# Substitutions in a minibinder against a phage single-stranded DNA binding protein

The target is the single-stranded DNA binding protein from an unclassified member of the Caudoviricetes.

Target sequence: MSTEITTSTAANPLAGMSATNGIFTTVKGDDFETKAKIFNAVNDAKPVSDLGGKPFEIADLVIESTEFVNEKTGEIEPAVRTIFITPSGDAYQAFSGPIFNAAKRILTLLGEPSQWPAPLKVRVTEEGSGKNRFYKLTLV

Starting binder sequence: QNSDYDEQYRYRVKKAKKYAKKQGVKASLLETSRVFLLLLMEDDDLMDDENEEKSMEKVVKELKKRQ

Predicted structure:
């Protein structure tokens, strides 16, 4: 059974995600209720830093290619936004390479959420200091 | 919050857009970013410095498909 989890050549769980318009998601279904759930998660997600390192559970992921306006220069900058959806439907987000890479690693190693035995319990902590600060996601 | 990864991501997207223009492919920054994200979802290693050229070639190939 362990080979089914690690067979990268047979299945890529990221390939099953919706990839249109720069939004990738593990949320299943294409009905209105599902689209509304994704819309609310993207629109209402709070910074993951608001949790202050407190553990939380992940039921689904949204990864978004987006833009922001640099208020100092007026230039449009591209960004990748990682959004965690909890079992209750709350959402927490980060603009962080380490968090994005951790989310991809979760999907690669553990598979998509339907393959998890329960929602994943994680925490996000801020590590390092000065210009070497980064967010770190760990399983609890 | 704003890490070397974010700066590298922006750099790579902007460079890929310029490279695409040299190959005759017109794409916005957002279109290029979307394609680069798609490729990163499939292959983590494309952000590695050693894969910079490879990633630009893949971005141009994908942008051509969408034209």
């Amino acid at each position: 059974m362990s080979t089914e989890i690690t067979t990268s050549t047979a299945a890529n769980p990221l390939a099953g995600m919706s990839a249109t318009n720069g939004i990738f998601t593990t949320v299943k279904g294409d009905d209105f209720e599902t689209k509304a759930k994704i819309f609310n998660a993207v629109n209402d997600a709070k910074p993951v830093s608001d949790l202050g390192g407190k553990p939380f559970e992940i039921a689904d992921l949204v990864i978004e290619s987006t833009e922001f306006v640099n208020e100092k220069t007026g230039e449009i900058e591209p960004a990748v936004r990682t959004i965690f959806i909890t079992p209750s439907g709350d959402a927490y987000q980060a603009f962080s390479g380490p968090i994005f890479n951790a989310a991809k690693r979760i999907l690669t190693l553990l598979g998509e959420p339907s393959q998890w035995p329960a929602p994943l319990k994680v925490r996000v902590t801020e590590e390092g200091s000065g210009k070497n600060r980064f967010y770190k996601l760990t399983l609890v | 919050q704003n890490s070397d990864y974010d700066e590298q991501y922006r750099y790579r997207v902007k460079k890929a857009k310029k490279y695409a223009k040299k190959q005759g492919v017109k794409a916005s920054l957002l279109e290029t970013s979307r394609v680069f994200l798609l490729l990163l979802m499939e292959d983590d290693d494309l952000m590695d410095d050693e894969n910079e050229e490879k990633s630009m070639e893949k971005v141009v190939k994908e942008l051509k498909k969408r034209q």

All structures and binding outcomes described here are computed, and none rests on an experimental measurement.

## The binder helices and the target surface around Phe100

The first mutant, L30F/L40P/E42M, alters the binder's second helix. The starting design has no reliably modelled position on the target, so the original residues have no assignable contacts. Computed binding goes down, and the substitutions are dropped. The mutant cannot be placed reliably either. Proline may disrupt the helix, but no contacts are available to explain the result.

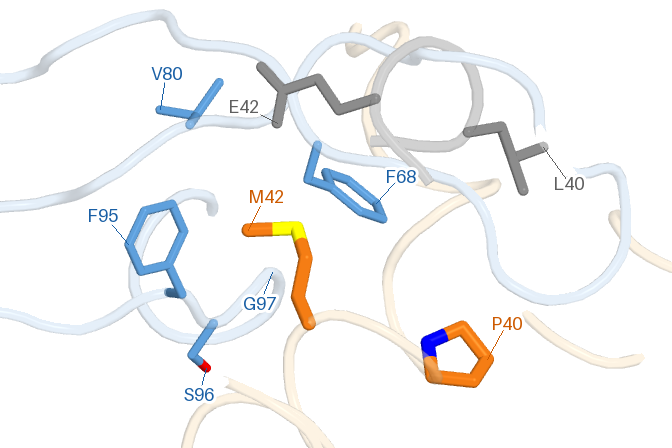
L40P/E42M near target Phe68, Val80 and Phe95, with the starting binder overlaid on the mutant; old side chains are gray, new ones orange and target residues blue. The close-ups each come from a single predicted structure, whose polar contacts are dashed; the text follows the consensus of the predictions, so the two can differ.

Y5W/K54R changes the first and third helices of the starting design, again at residues without defined contacts. The modelled interaction gets stronger, making this the best design so far. Trp5 rests against target Val80, Gly97 and Phe100, while Arg54 makes no lasting contact. The broad indole ring suits this largely nonpolar patch and is the likelier contributor, although the substitutions are not tested separately.

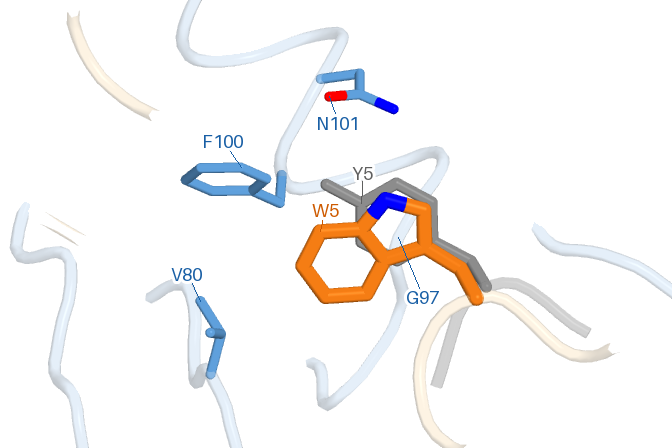
Y5W beside target Val80, Gly97, Phe100 and Asn101.

W5T/D6Y replaces that tryptophan and its neighbor Asp6, which grazes target Phe95, Ser96 and Gly97. The pair is predicted to impair binding severely and is discarded. The binder no longer has a dependable placement. Threonine probably covers too little of the patch, though a bulky tyrosine could also crowd the adjacent target loop.

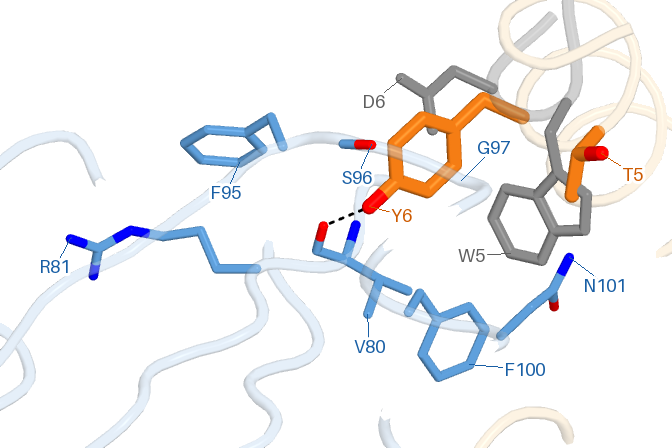
W5T/D6Y with target Val80, Phe95, Ser96, Gly97 and Phe100.

W5S/M41V exchanges Trp5 together with Met41, a second-helix residue lying against target Leu14, Phe24, Ile63, Phe100 and Lys104. Computed binding falls sharply, so both residues stay. The model again cannot settle on a binding position. Both replacements are smaller, which likely strips nonpolar contact from both sides of target Phe100 at once.

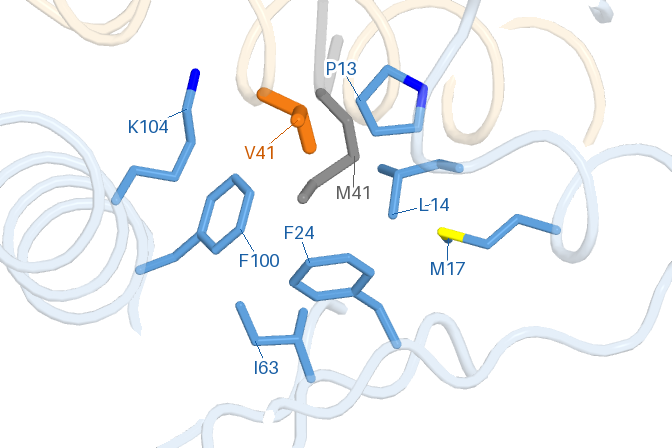
M41V among target Leu14, Phe24, Ile63, Phe100 and Lys104.

## The second helix and the loop that follows it

S33A removes a second-helix hydroxyl that hydrogen-bonds to target Ser65. This single substitution is predicted to improve binding and is carried forward. Ala33 now sits against target Pro78. A methyl group suits the nonpolar proline ring and alanine favors helices, which together may outweigh a hydrogen bond that has to compete with water.

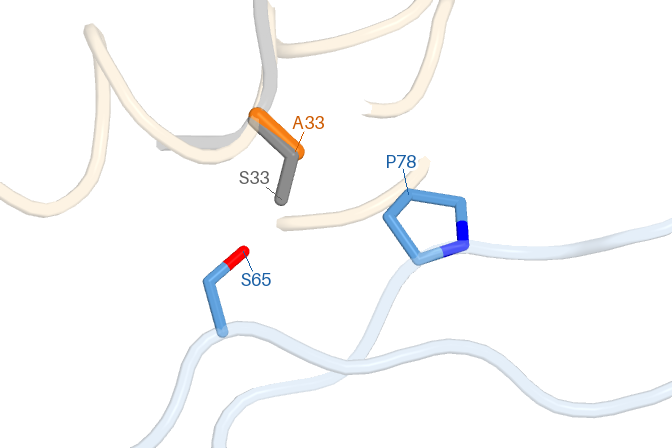
S33A near target Ser65 and Pro78.

In L37I/E42D, the original Leu37 contacts target Phe24, Ile63, Ser65, Val80 and Phe100, and Glu42 leans on target Leu14. The modelled interaction gets weaker, and neither substitution is kept. Ile37 no longer reaches Ile63, Asp42 only brushes target Asn12 and Leu14, and binder Met41 loses target Phe24. Moving a branch and shortening a side chain appear to loosen the fit, though their shares cannot be separated.

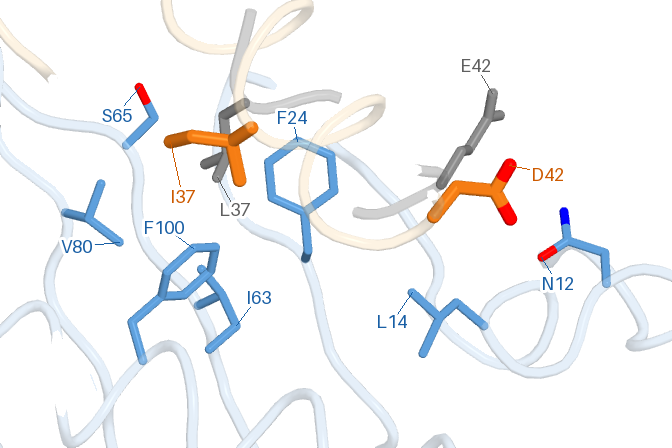
L37I/E42D with target Leu14, Phe24, Ile63, Val80 and Phe100.

L40F enlarges a second-helix residue whose backbone hydrogen-bonds to target Lys104. Computed binding goes up, and the mutant becomes the best design so far. Phe40 lies against target Phe100 and Lys104, where its ring can plausibly cover both an aromatic neighbor and the lysine's hydrocarbon stem.

Other contacts shift too. Binder Gln1 gains a backbone hydrogen bond with target Phe95, Trp5 reaches target Asn101, and Lys14 forms a salt bridge with target Glu75, while Leu37 and Met41 leave target Ile63. Some of the gain may therefore come from a reseating of the binder.

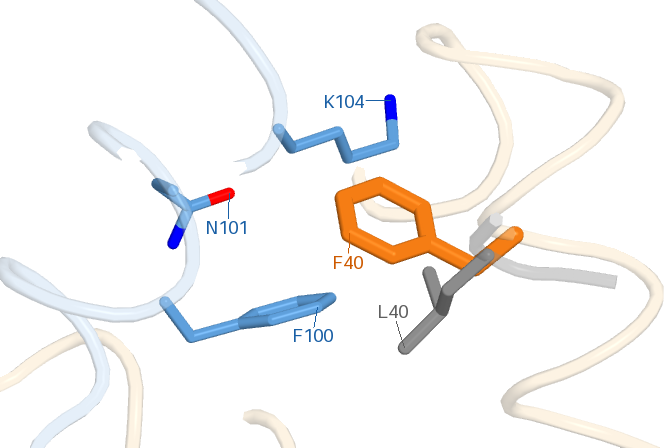
L40F beside target Phe100, Asn101 and Lys104.

D45R reverses a charge in the loop after the second helix, where Asp45 has no persistent target contact. Predicted binding is essentially unchanged, and Asp45 stays. Arg45 finds no partner either, suggesting that charge matters little here. Elsewhere, binder Glu42 regains target Leu14, and Arg34 moves from target Ala19 and Thr20 to a hydrogen bond with the Asn21 backbone.

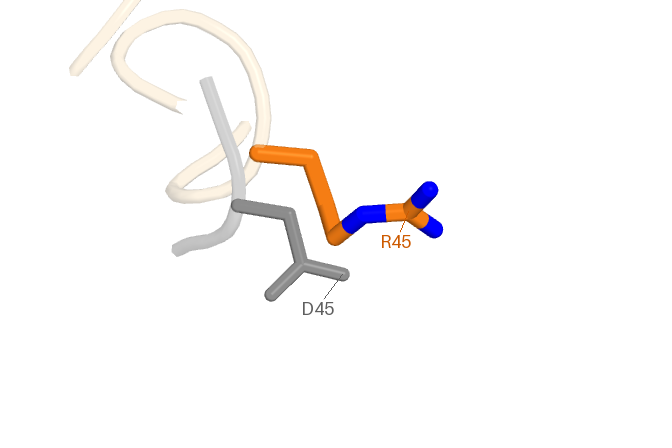
D45R, with no target residue near enough to be drawn.

E42S removes a charge late in the second helix, where Glu42 only skims target Asn12 in the best design so far. The substitution is predicted to impair binding and is set aside. Ser42 skims the same residue, while the distant backbone bond between binder Gln1 and target Phe95 disappears. Local contacts do not explain the loss. Serine, like the earlier aspartate, may support the helix less well than glutamate.

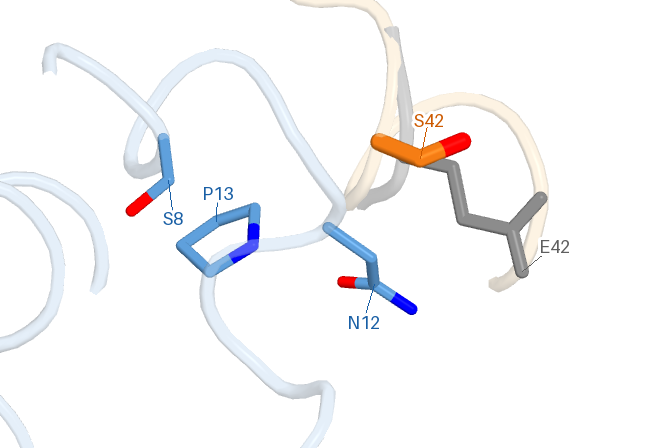
E42S near target Ser8, Asn12 and Pro13.

## Binder positions facing target Pro78 and Phe100

D4T/R10Q/K58L neutralizes charged residues in the first and third helices. Of these, only Arg10 steadily touches the target, at Glu77 and Pro78. Computed binding stays about level, and the mutant is not adopted. Gln10 keeps both contacts, and Thr4 and Leu58 remain unengaged, so this packing seems not to require a positive charge. Binder Gln1 loses its bond to target Phe95, and Arg34 again shifts toward target Asn21.

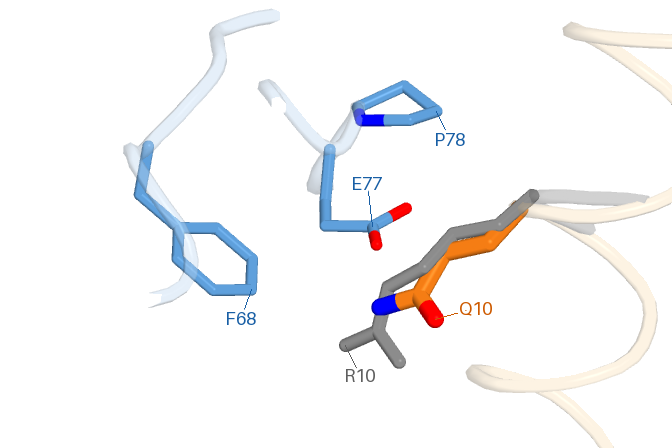
R10Q beside target Phe68, Glu77 and Pro78.

W5Y/F40L/M41K changes residues that all touch target Phe100. Trp5 also meets target Val80, Gly97 and Asn101, Phe40 meets Lys104, and Met41 meets Leu14 and Lys104. The modelled interaction gets much weaker, and the mutant is rejected. No trustworthy placement remains. Leu40 was compatible with a defined complex earlier, so suspicion falls mainly on the smaller ring at position 5 and the charge entering a mostly nonpolar site beside target Lys104.

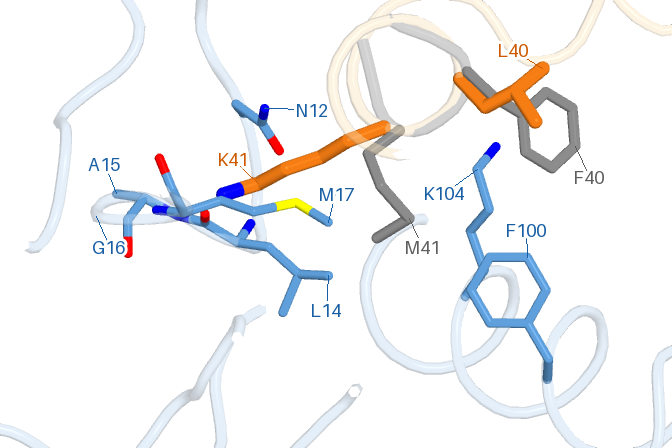
F40L/M41K overlaid on the earlier complex, near target Leu14, Met17, Phe100 and Lys104.

R10M puts a nonpolar chain in place of the first-helix arginine that lies along target Glu77 and Pro78. Computed binding goes down, so Arg10 remains. Met10 keeps those contacts and adds target Phe68, the Phe40 backbone bonds to target Lys104, and Arg34 turns toward target Asn21. The added contacts evidently do not account for the outcome. Since glutamine appeared tolerable, position 10 may prefer a polar tip next to the target's glutamate.

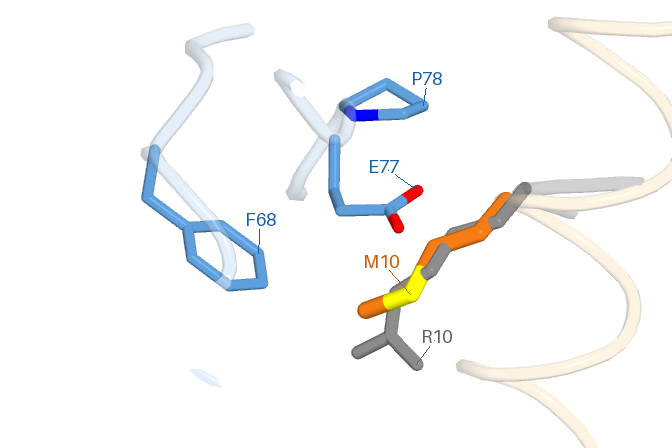
R10M with target Phe68, Glu77 and Pro78.

W5D/M41R replaces Trp5, on the target's Val80 and Phe100 patch, and Met41, against target Leu14, Phe100 and Lys104. These substitutions are predicted to impair binding greatly and are not retained. The binder's position becomes uncertain, probably because charged groups are costly to bury against nonpolar surfaces. Every mutant that removes Trp5 behaves this way, although each also carries another substitution.

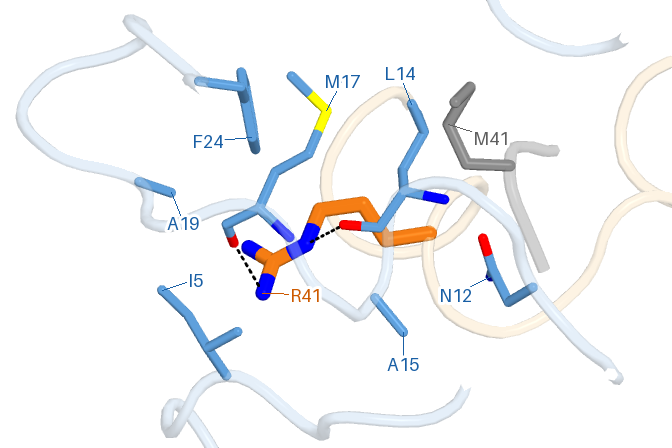
M41R near target Leu14, Met17, Ala19 and Phe24.

Q1P/L30A/F40K alters the N-terminal Gln1, whose backbone bonds to that of target Phe95; Leu30, which rests on target Thr66; and Phe40, which covers target Phe100 and Lys104. The modelled interaction weakens, leaving the best design so far in place. Pro1 holds no steady contact, Ala30 merely grazes target Glu67, and Lys40 retains only Phe100, perhaps repelled by target Lys104.

Binder Leu37 and Met41 recover target Ile63, but Ser3, Lys14 and Leu29 lose target Pro98, Glu75 and Ile76, respectively. These scattered losses cannot be assigned to one substitution.

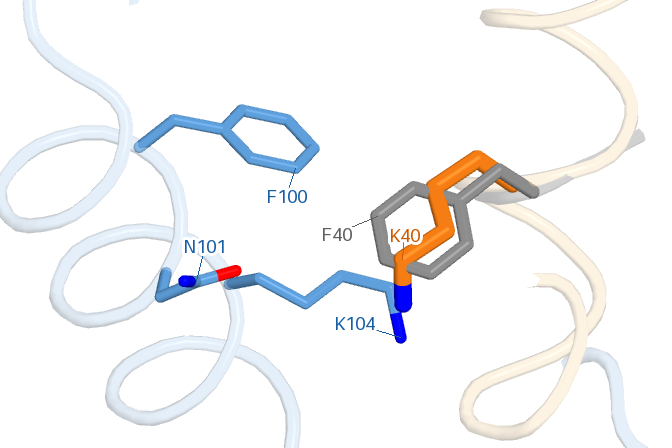
F40K beside target Phe100, Asn101 and Lys104.

## The target strands bearing Phe24, Ser65 and Pro78

In S28T/L38M/K58L, only the second-helix Leu38 starts with a stable partner, target Phe24; Ser28 in the preceding loop and Lys58 in the third helix have none. Computed binding rises, and all three substitutions are carried forward. Met38 stays on Phe24, while Thr28 and Leu58 do not engage the target. Flexible methionine may fit the ring better, but effects on the binder's own fold are also possible. Arg34 moves to target Asn21, as it also does in mutants that bring no gain.

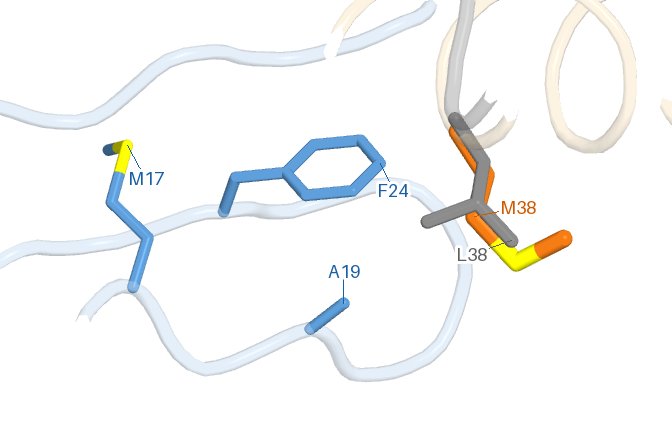
L38M with target Met17, Ala19 and Phe24.

Y9F removes the hydroxyl from a first-helix ring lying across target Pro78, Ala79 and Val80. The change is predicted to impair binding, and Tyr9 is kept. Phe9 touches the same residues, while binder Gln1 loses its contacts with target Phe95 and Leu30 gains target Glu67. The hydroxyl may help orient the ring or suit a partly exposed edge, but the contacts show no direct role for it.

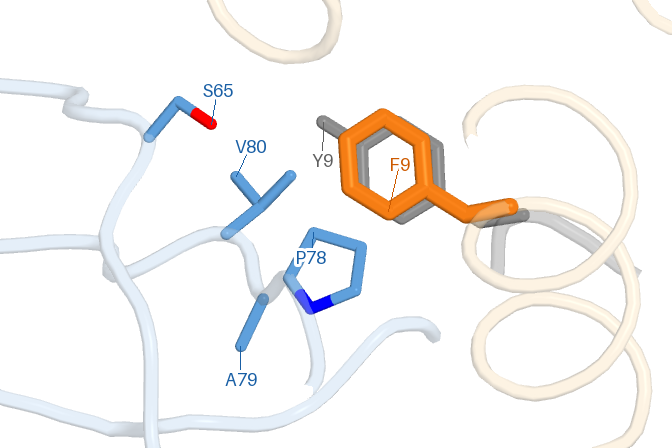
Y9F near target Ser65, Pro78, Ala79 and Val80.

R10Q/R34S replaces Arg10, against target Glu77 and Pro78, and the second-helix Arg34, which touches target Asn21 and Gly22 and bonds to the Asn21 backbone. The modelled interaction gets stronger, and both substitutions are adopted. Gln10 preserves the arginine's contacts, and Ser34 hydrogen-bonds to target Ser65, the former partner of binder Ser33. Leu30 gains target Glu67, while Gln1 no longer rests on target Phe95.

Because R10Q appeared earlier in a neutral mutant, R34S is the likelier contributor, though it is not isolated. A short serine may form its hydrogen bond with less loss of freedom than a long arginine.

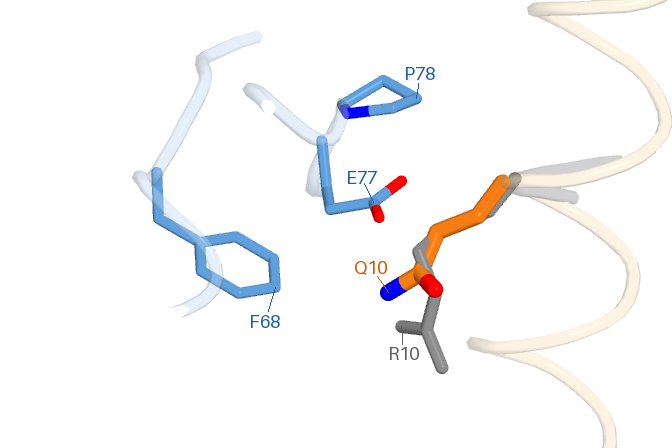
R10Q next to target Phe68, Glu77 and Pro78.

## The whole interface

The R10Q/R34S mutant is the best design overall. It differs from the start by Y5W/R10Q/S28T/S33A/R34S/L38M/L40F/K54R/K58L, has a confidently modelled interface, and is predicted to bind far better.

Final binder sequence: QNSDWDEQYQYRVKKAKKYAKKQGVKATLLETASVFLMLFMEDDDLMDDENEERSMELVVKELKKRQ

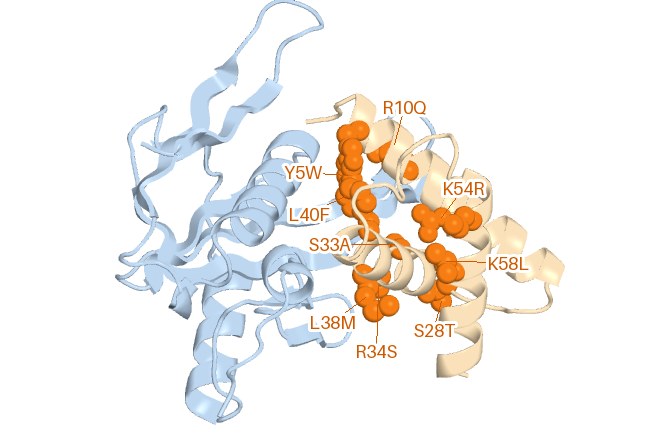
The final complex, with the target pale blue, the binder pale orange and side chains that differ from the start as orange spheres.

The predictions favor large nonpolar binder side chains around target Phe100: tryptophan at position 5, leucine at 37, phenylalanine at 40 and methionine at 41, with Met38 extending the cluster over target Phe24. Near target Pro78, they favor tyrosine at position 9, alanine over serine at 33, and a polar residue such as glutamine or arginine at 10. Polar contacts border this core in the final model: binder Asp6 bonds to the target Gly97 backbone and Ser34 to target Ser65, while Lys14 pairs with target Glu75 and Glu77, and Asp44 with target Lys104.

The predictions disfavor mutants with smaller or charged residues at positions 5, 40 and 41, although that evidence comes mostly from combined substitutions. They also argue against methionine at 10, serine at 42, and the seemingly conservative Y9F and L37I/E42D.